# Reading a nanobody interface on a Flavobacteriales RNA-binding protein

Target, an RNA-binding protein from Flavobacteriales (possibly a single domain of it): MQSGMDGINVKEAWQNLMGNGVNSYTRNVVLKGNTLYVELTSSVLREELSHGKSKIITMINEELRRDVVKDVVLR

Starting nanobody, numbered sequentially along its chain: EVQLQASGGGLVQAGGSLRLSCAASRSILRFLNVGWYRQAPGKQRELVASITSDGSTNYPDSVKGRFAISRDNAENTVYLQMNSLKPEDTAVYYCNTHGGVLFDFWGQGTQVTVSS

Here is the predicted structure of the unmutated complex.
């Protein structure tokens, strides 16, 4: 039950934190365990976000007020 | 970390033109909204042009018809074309990105001085 809520809350956190441009290139956001999987439609955006994975983790967890995400996979 | 570099300022006569550039250190600008702001000594910083990631532009009445913002994604650069310059356009000009909390960056300013 709580892990299902985490999946929804993580998607909302991504949307709130990224802005309209990045979100328009985001096809899917899925939490599996403690790993956030983000599917992007632009290889350039994927490359640029890969430089900020630790910041993404920090900001998502701060938005949720819990340490939900431990890793990010961009695909 | 993204660094923004604003350039192209200088001294110009009233009625003249300048083109300012805002270049990013990483290939991210195409995904971000970009704004140009200016601040004259003793004045509040004010927006003078904005362009969304999908290309929509906006201008305040004080510069509408004289300033044009454009985006060159291949060069990872946003431009501000300033025409029919007036002495009251004298200010330090700054660019900034808006792309959610992750991508809110400001560039160093570039001085524009318009003499009468």
């Amino acid at each position: 039950m709580q892990s299902g809520m985490d999946g929804i809350n993580v998607k909302e956190a991504w949307q709130n934190l990224m802005g309209n441009g990045v979100n328009s290139y985001t096809r899917n956001v899925v939490l599996k365990g403690n790993t956030l999987y983000v599917e992007l439609t632009s290889s350039v955006l994927r490359e640029e976000l890969s430089h900020g994975k630790s910041k993404i983790i920090t900001m998502i967890n701060e938005e949720l007020r819990r340490d939900v995400v431990k890793d990010v996979v961009l695909r | 970390e993204v660094q923004l570099q604003a350039s192209g300022g200088g001294l110009v006569q009233a009625g003249g033109s300048l083109r300012l550039s805002c270049a990013a250190s990483r290939s991210i600008l195409r995904f971000l909204n970009v704004g140009w702001y200016r601040q004259a000594p003793g004045k509040q910083r004010e927006l003078v042009a904005s362009i969304t990631s999908d290309g929509s532009t906006n201008y305040p009445d004080s510069v509408k018809g004289r300033f044009a913002i454009s985006r060159d994604n291949a060069e990872n650069t946003v431009y501000l074309q300033m025409n029919s310059l007036k002495p009251e356009d004298t200010a330090v000009y700054y660019c900034n990105t808006h792309g959610g909390v992750l991508f809110d960056f400001w560039g160093q300013g570039t001085q524009v001085t318009v003499s009468s």

The site was mostly helical. Target L17, M18, V22, L49, I56 and M59 offered a hydrophobic surface, Y25, V44 and L45 formed a neighboring patch, and polar residues such as N20, E48 and K55 lay around them. All structures and binding outcomes here came from computation, and none was measured.

## The CDR1 and CDR3 contacts

The first design made the mutation F31M in CDR1, replacing a ring that rested on target Y25, S42, V44 and L45. Computed binding went down. The model could not place this variant reliably, so its contacts were unknown, though a flexible methionine may be a poor substitute for a flat ring.

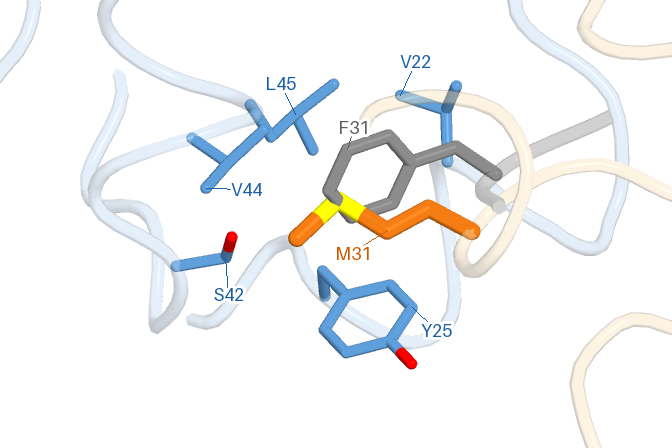
F31M near target Y25, S42, V44 and L45, with the old side chain in gray, the new one in orange and target residues in blue. Each close-up shows one of several predicted models, with close polar atoms joined by dashes; the text goes by what most predictions agree on, which may be fewer bonds.

Next came R26V+S27E+N33D. Binder R26 had formed a salt bridge with target E48 and a hydrogen bond with H51, binder S27 had grazed target V44 and E48, and binder N33 had hydrogen-bonded to target N20. Predicted binding was essentially unchanged, and the starting design remained the running best. Valine still touched E48, glutamate only brushed V44, and aspartate found no steady partner. The lost polar bonds may have mattered little, or shifts in CDR3 packing may have offset them.

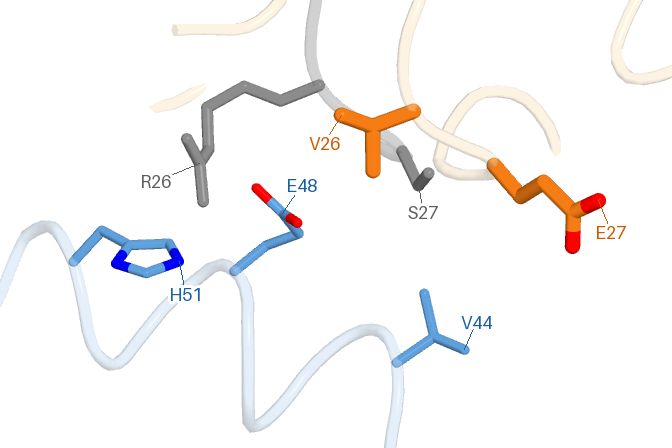
R26V and S27E with target V44, E48 and H51.

In CDR3, L102Y replaced a leucine lying against target M18, K55 and M59. The modelled interface improved greatly, making this the running best. Tyrosine packed against target L17, M18, L49, K55 and I56, and its backbone hydrogen-bonded to that of L17. The larger ring probably filled hydrophobic space that leucine had left open.

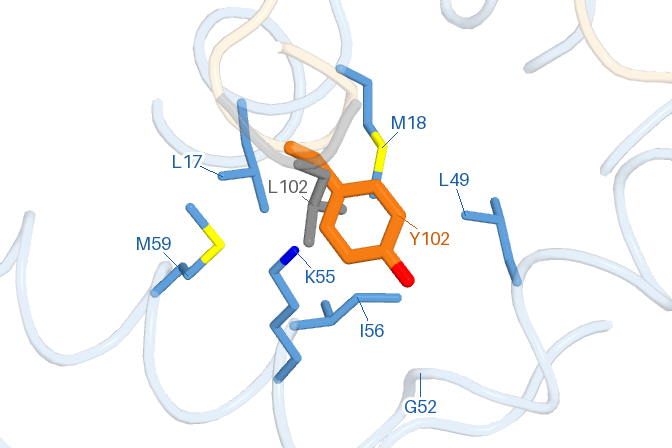
L102Y among target L17, M18, L49, K55, I56 and M59.

G100H added a side chain where the binder's glycine had only skimmed target N16 through G19. The mutation was computed to be unfavorable. Histidine gained a hydrogen bond to the backbone of target M18, but binder V101 lost target M59 and binder F103 lost target E48. Making room for it may have disturbed the loop.

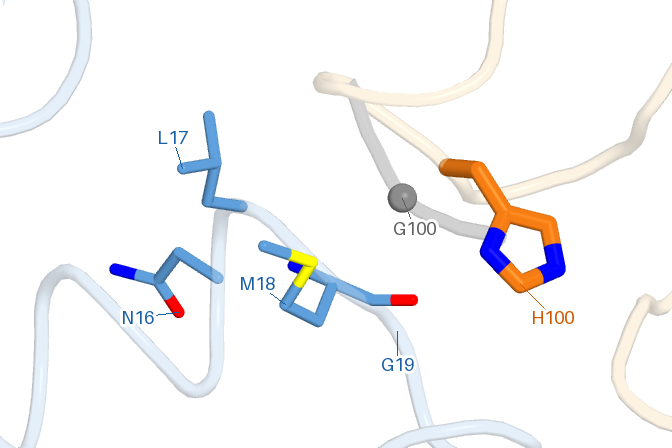
G100H beside target N16, L17, M18 and G19.

F103S removed a binder ring that touched target V22, E48 and L49. Predicted binding was sharply reduced. Serine made no lasting contact, and neighboring Y102 lost its packing with target L17, K55 and I56. This suggested that F103 both covered hydrophobic surface and helped seat the tyrosine.

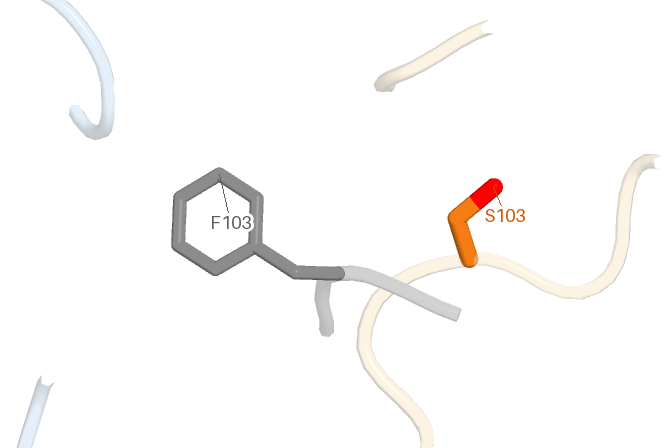
F103S, with the old binder laid onto the new pose and no target residue near enough to be drawn.

## CDR1 and the surface from target Y25 to E48

F31H put a smaller, more polar ring in place of the phenylalanine on target Y25, S42, V44 and L45. It was expected to hurt. Histidine kept most of these neighbors and hydrogen-bonded to S42, but lost L45, while binder N33 lost its bond to target N20. The new hydrogen bond apparently did not repay the loss of nonpolar packing.

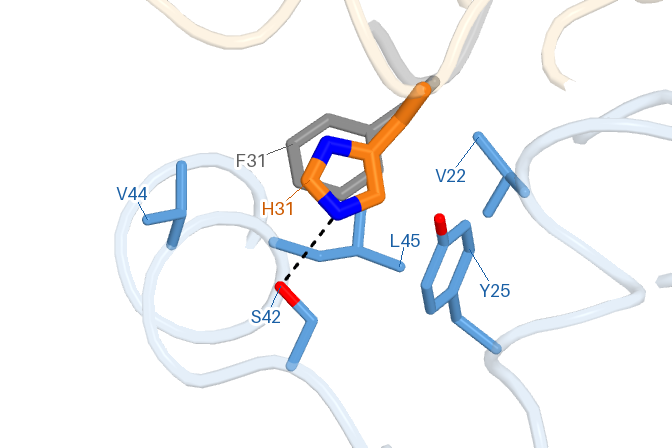
F31H with target Y25, S42, V44 and L45.

R26Y exchanged the binder arginine paired with target E48 for a neutral ring. The modelled interface deteriorated. Tyrosine touched E48 without a salt bridge, binder N33 lost target N20, and binder F103 lost E48. Since the earlier valine-containing design had given up the same bridge at no net cost, accommodating the ring may have mattered more than losing the charge.

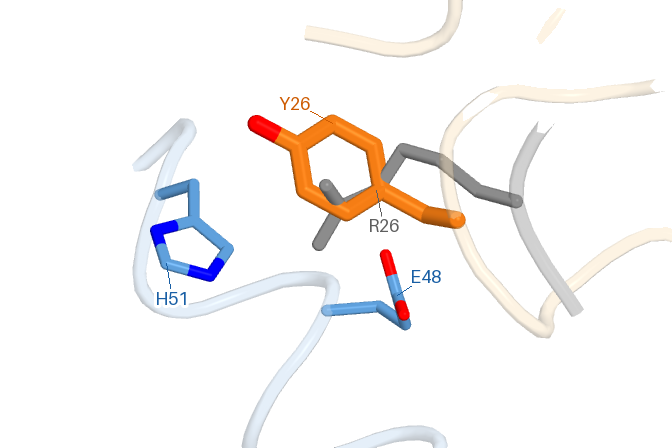
R26Y next to target E48 and H51.

With F31P, proline took over the binder's position against target Y25, S42, V44 and L45. Computed binding dropped. Proline reached only Y25 and L45, and although binder I28 picked up V44, the compact residue probably covered too little of the patch.

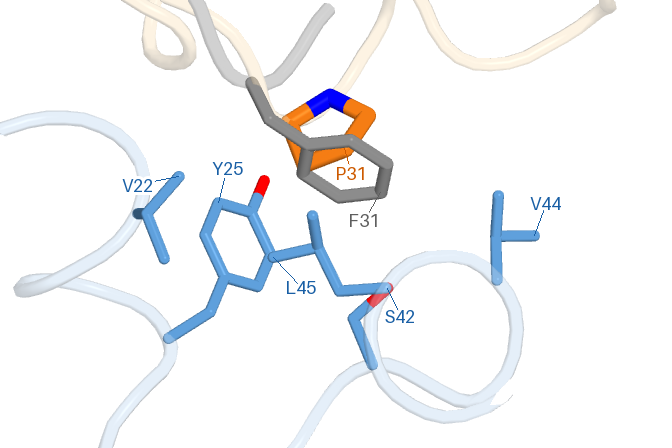
F31P facing target Y25, S42, V44 and L45.

F31W placed a larger aromatic on that same patch. Predicted binding was reduced. Tryptophan retained target Y25, V44 and L45 but lost S42, and binder F103 came away from target E48. Aromatic character alone seemed insufficient, with the ring's size and shape also counting.

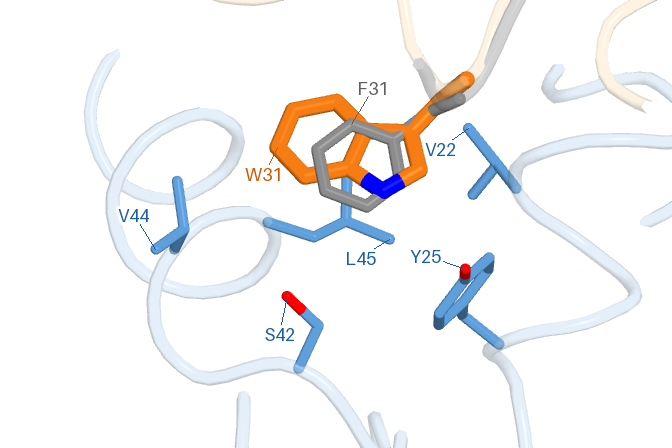
F31W against target Y25, S42, V44 and L45.

The next design was S27N+G100S+F103S. Binder S27 had grazed target V44, binder G100 had skimmed target N16 through G19, and binder F103 had packed against target V22, E48 and L49. The combination was computed to be strongly unfavorable. Asparagine made only glancing contacts. S100 hydrogen-bonded to the backbone of target L17 and M18, while S103 merely brushed target K55. F103S alone had caused a large predicted loss, so it could account for this one, leaving the other mutations' effects unclear.

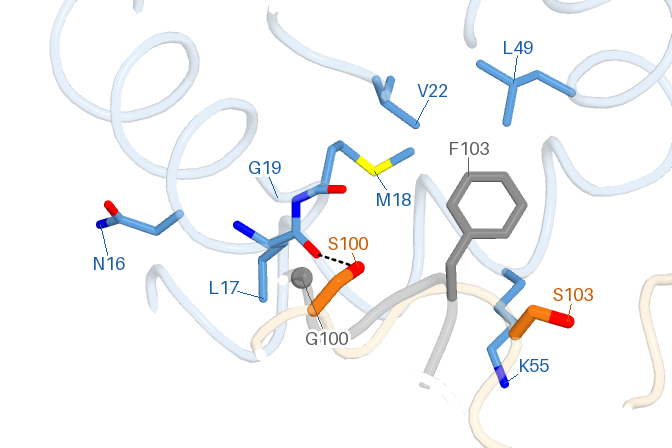
G100S and F103S with target L17, M18, V22, L49 and K55.

## CDR2, CDR3 and the surface around target L17 and N20

In CDR2, S53F replaced a serine that, in the running best, made only slight contact with target G21. Computed binding went up, and this design, which retained Y102, became the running best. Phenylalanine lay across target N20, G21 and S24. Glycine leaves a helix surface exposed, which probably let the ring settle close against it.

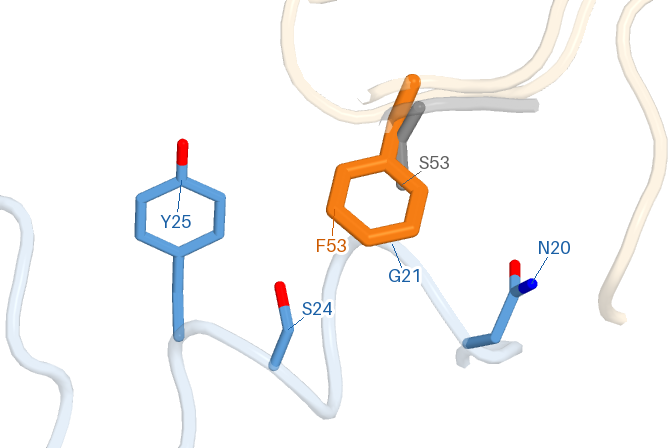
S53F over target N20, G21, S24 and Y25.

V101T changed a binder valine that packed against target L17 and M59 and shared a backbone hydrogen bond with L17. Predicted binding held about steady, and the mutation was not kept. The similarly shaped threonine preserved the backbone bond but lost the packing, suggesting that the main chain mattered more here than a nonpolar side chain.

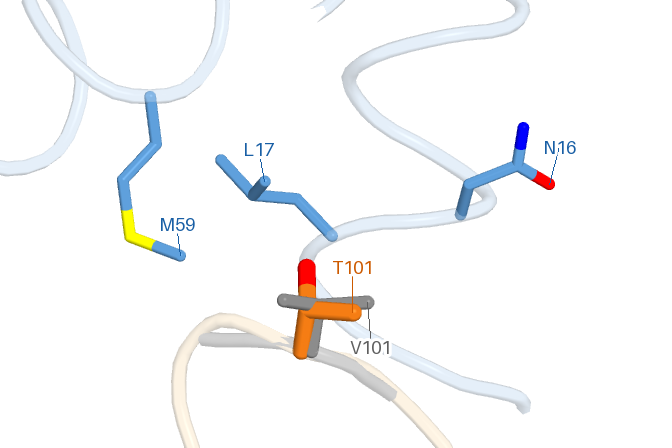
V101T near target N16, L17 and M59.

Y102E introduced a negative charge where the binder's tyrosine now touched target L17, M18, L49, K55, I56 and M59. The modelled interface deteriorated badly. Glutamate kept the backbone bond to L17 but packed only against K55 and M59, with no salt bridge to the lysine. A carboxylate was probably ill suited to such hydrophobic surroundings.

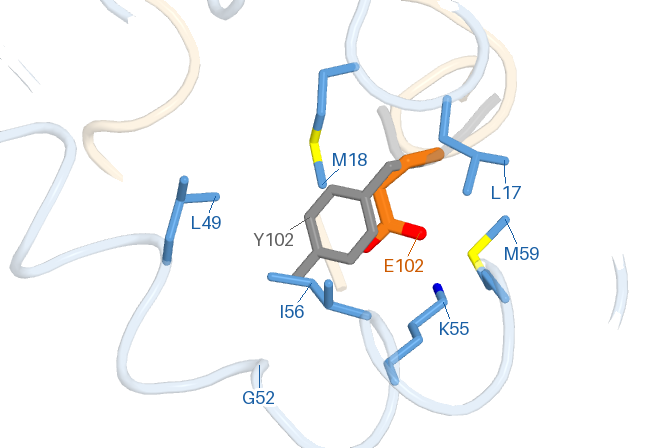
Y102E among target L17, M18, L49, K55, I56 and M59.

R26Y+Y102T+F103M altered the binder arginine bonded to target E48 and H51, the tyrosine in the hydrophobic pocket, and the phenylalanine against target M18, V22 and L49. Computed binding fell steeply. No trustworthy pose emerged, so the new contacts could not be read. Losing both CDR3 rings was a plausible cause, though R26Y had also been unfavorable alone.

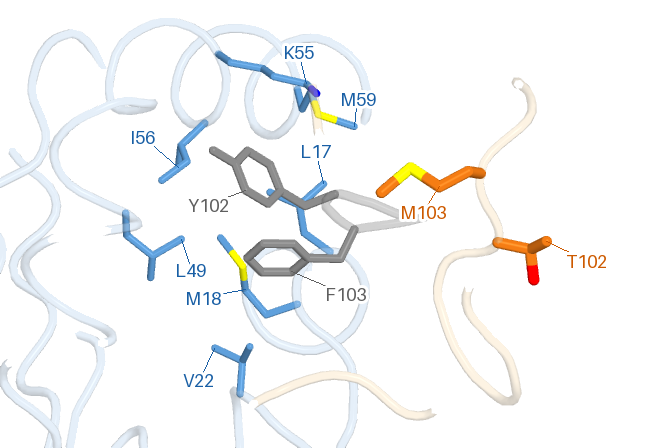
Y102T and F103M, with the variant laid onto the earlier design's pose near target M18, V22, L49 and I56.

## The polar rim and the pocket beside target I56

N33D was then tested alone, changing the binder asparagine that hydrogen-bonded to target N20. It was computed to be roughly neutral and was not carried forward. Aspartate had no stable contact, which suggested that this bond contributed little.

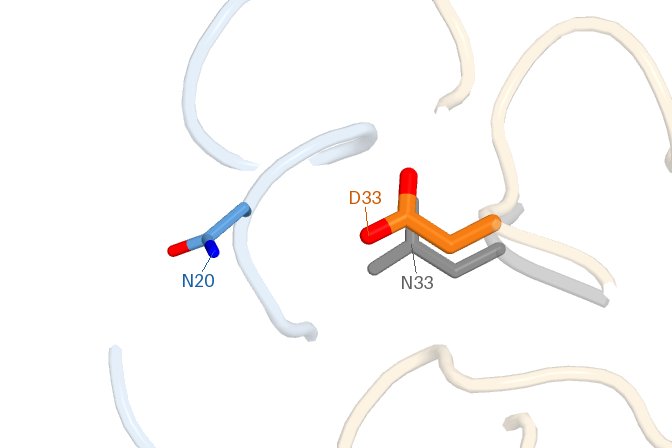
N33D beside target N20.

N33D+F53S+Y102L combined that mutation with two reversions, removing the binder's ring on target N20, G21 and S24 and its ring in the pocket between target L17 and I56. Predicted binding was greatly reduced. D33 and S53 only grazed the target, while leucine touched K55, I56 and M59 but missed L17, M18 and L49. With N33D neutral alone, the reversions were the likely cause.

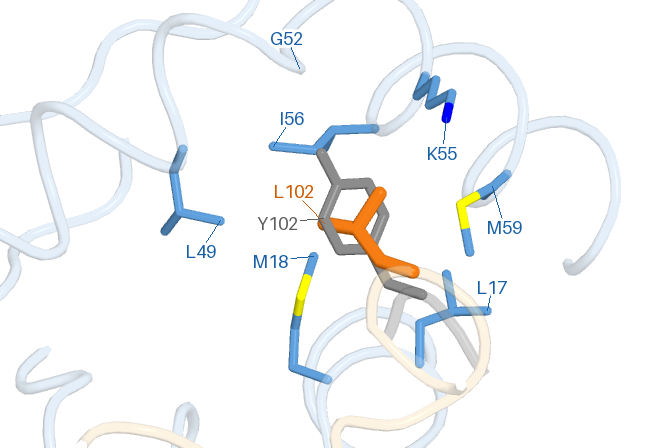
Y102L with target L17, M18, L49, K55, I56 and M59.

F31I substituted a branched aliphatic side chain for the binder's ring on target Y25, S42, V44 and L45. It was expected to hurt considerably. Isoleucine held only Y25 and L45. Proline had kept the same partners with a smaller loss, though on an earlier running best, so the contacts did not explain the severity. Phenylalanine simply appeared to fit this patch better than any replacement tried.

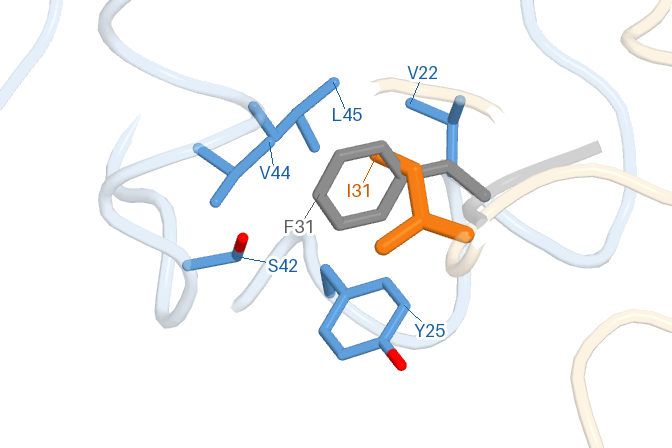
F31I facing target Y25, S42, V44 and L45.

I28S+H98F+V101T changed a binder isoleucine resting on target E48, a histidine with no steady target contact, and the valine against target L17 and M59. The modelled interface improved, and this became the running best. S28 hydrogen-bonded to E48 through both side chain and backbone, while binder R26 lost its bonds to target E48 and H51. F98 made no steady contact, and T101 formed backbone bonds with target N16 as well as L17. Serine plausibly suited the acidic E48 better than isoleucine had, but no mutation could be credited individually, and V101T alone had been neutral.

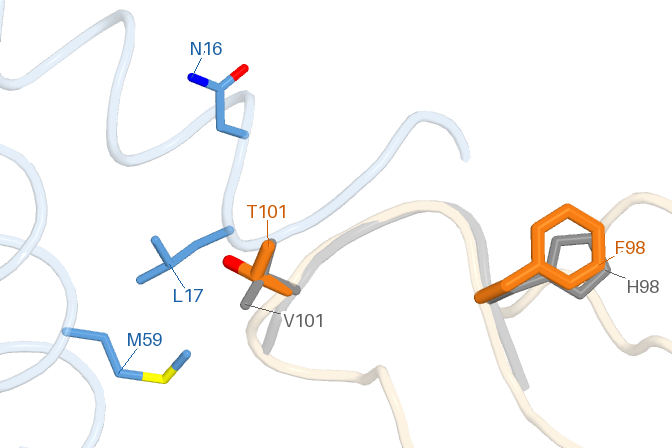
V101T and H98F with target N16, L17 and M59.

Y102W enlarged the binder's ring among target L17, M18, L49, K55, I56 and M59. Computed binding went down sharply. Tryptophan kept all those neighbors and added G52, but binder T101 lost its bond to target N16 and binder F103 lost target M18. The bulkier ring may have displaced the rest of the loop, so touching more of the target did not mean a better fit.

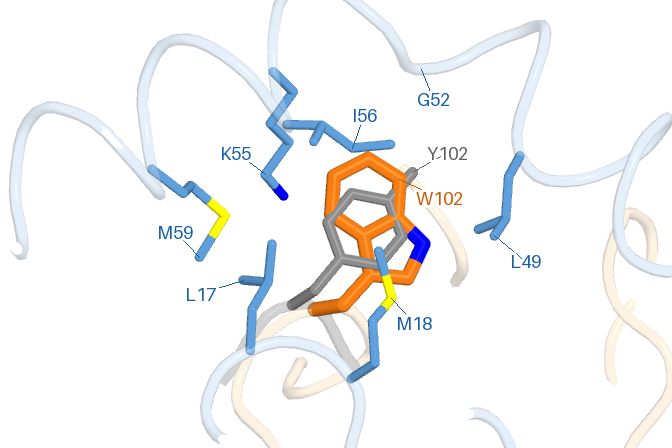
Y102W among target L17, M18, L49, G52, K55, I56 and M59.

## The interface as a whole

The best design overall carried I28S+S53F+H98F+V101T+L102Y. Its predicted binding was far better than that of the starting nanobody, and its interface was modelled with confidence.

Final sequence: EVQLQASGGGLVQAGGSLRLSCAASRSSLRFLNVGWYRQAPGKQRELVASITFDGSTNYPDSVKGRFAISRDNAENTVYLQMNSLKPEDTAVYYCNTFGGTYFDFWGQGTQVTVSS

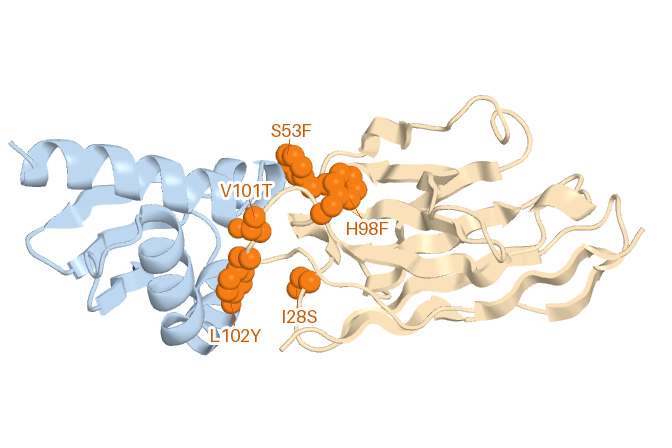
The whole final complex, with the target in pale blue, the binder in pale orange and side chains that differ from the start as orange spheres.

For this target, the predictions favored well-fitted aromatic rings at four binder positions. Position 102 preferred tyrosine in the pocket lined by target L17, M18, L49, K55, I56 and M59, where leucine seemed too small, tryptophan too bulky and glutamate too polar. F103 covered target M18 and V22 and appeared to support that tyrosine. F31 matched the patch at target Y25, S42, V44 and L45, and F53 added a flat contact over target N20, G21 and S24.

Around those rings, the favored design kept backbone hydrogen bonds from binder 101 and 102 to target L17, with valine or threonine tolerated at 101. It also placed a small hydrogen-bonding serine at binder 28 against target E48, although that mutation was never tested alone. The salt bridge from binder R26 and the hydrogen bond from binder N33 looked dispensable. The predictions argued against replacing F31, shrinking F103 to serine, putting histidine at 100 or tyrosine at 26, and trading snug hydrophobic packing for an extra hydrogen bond.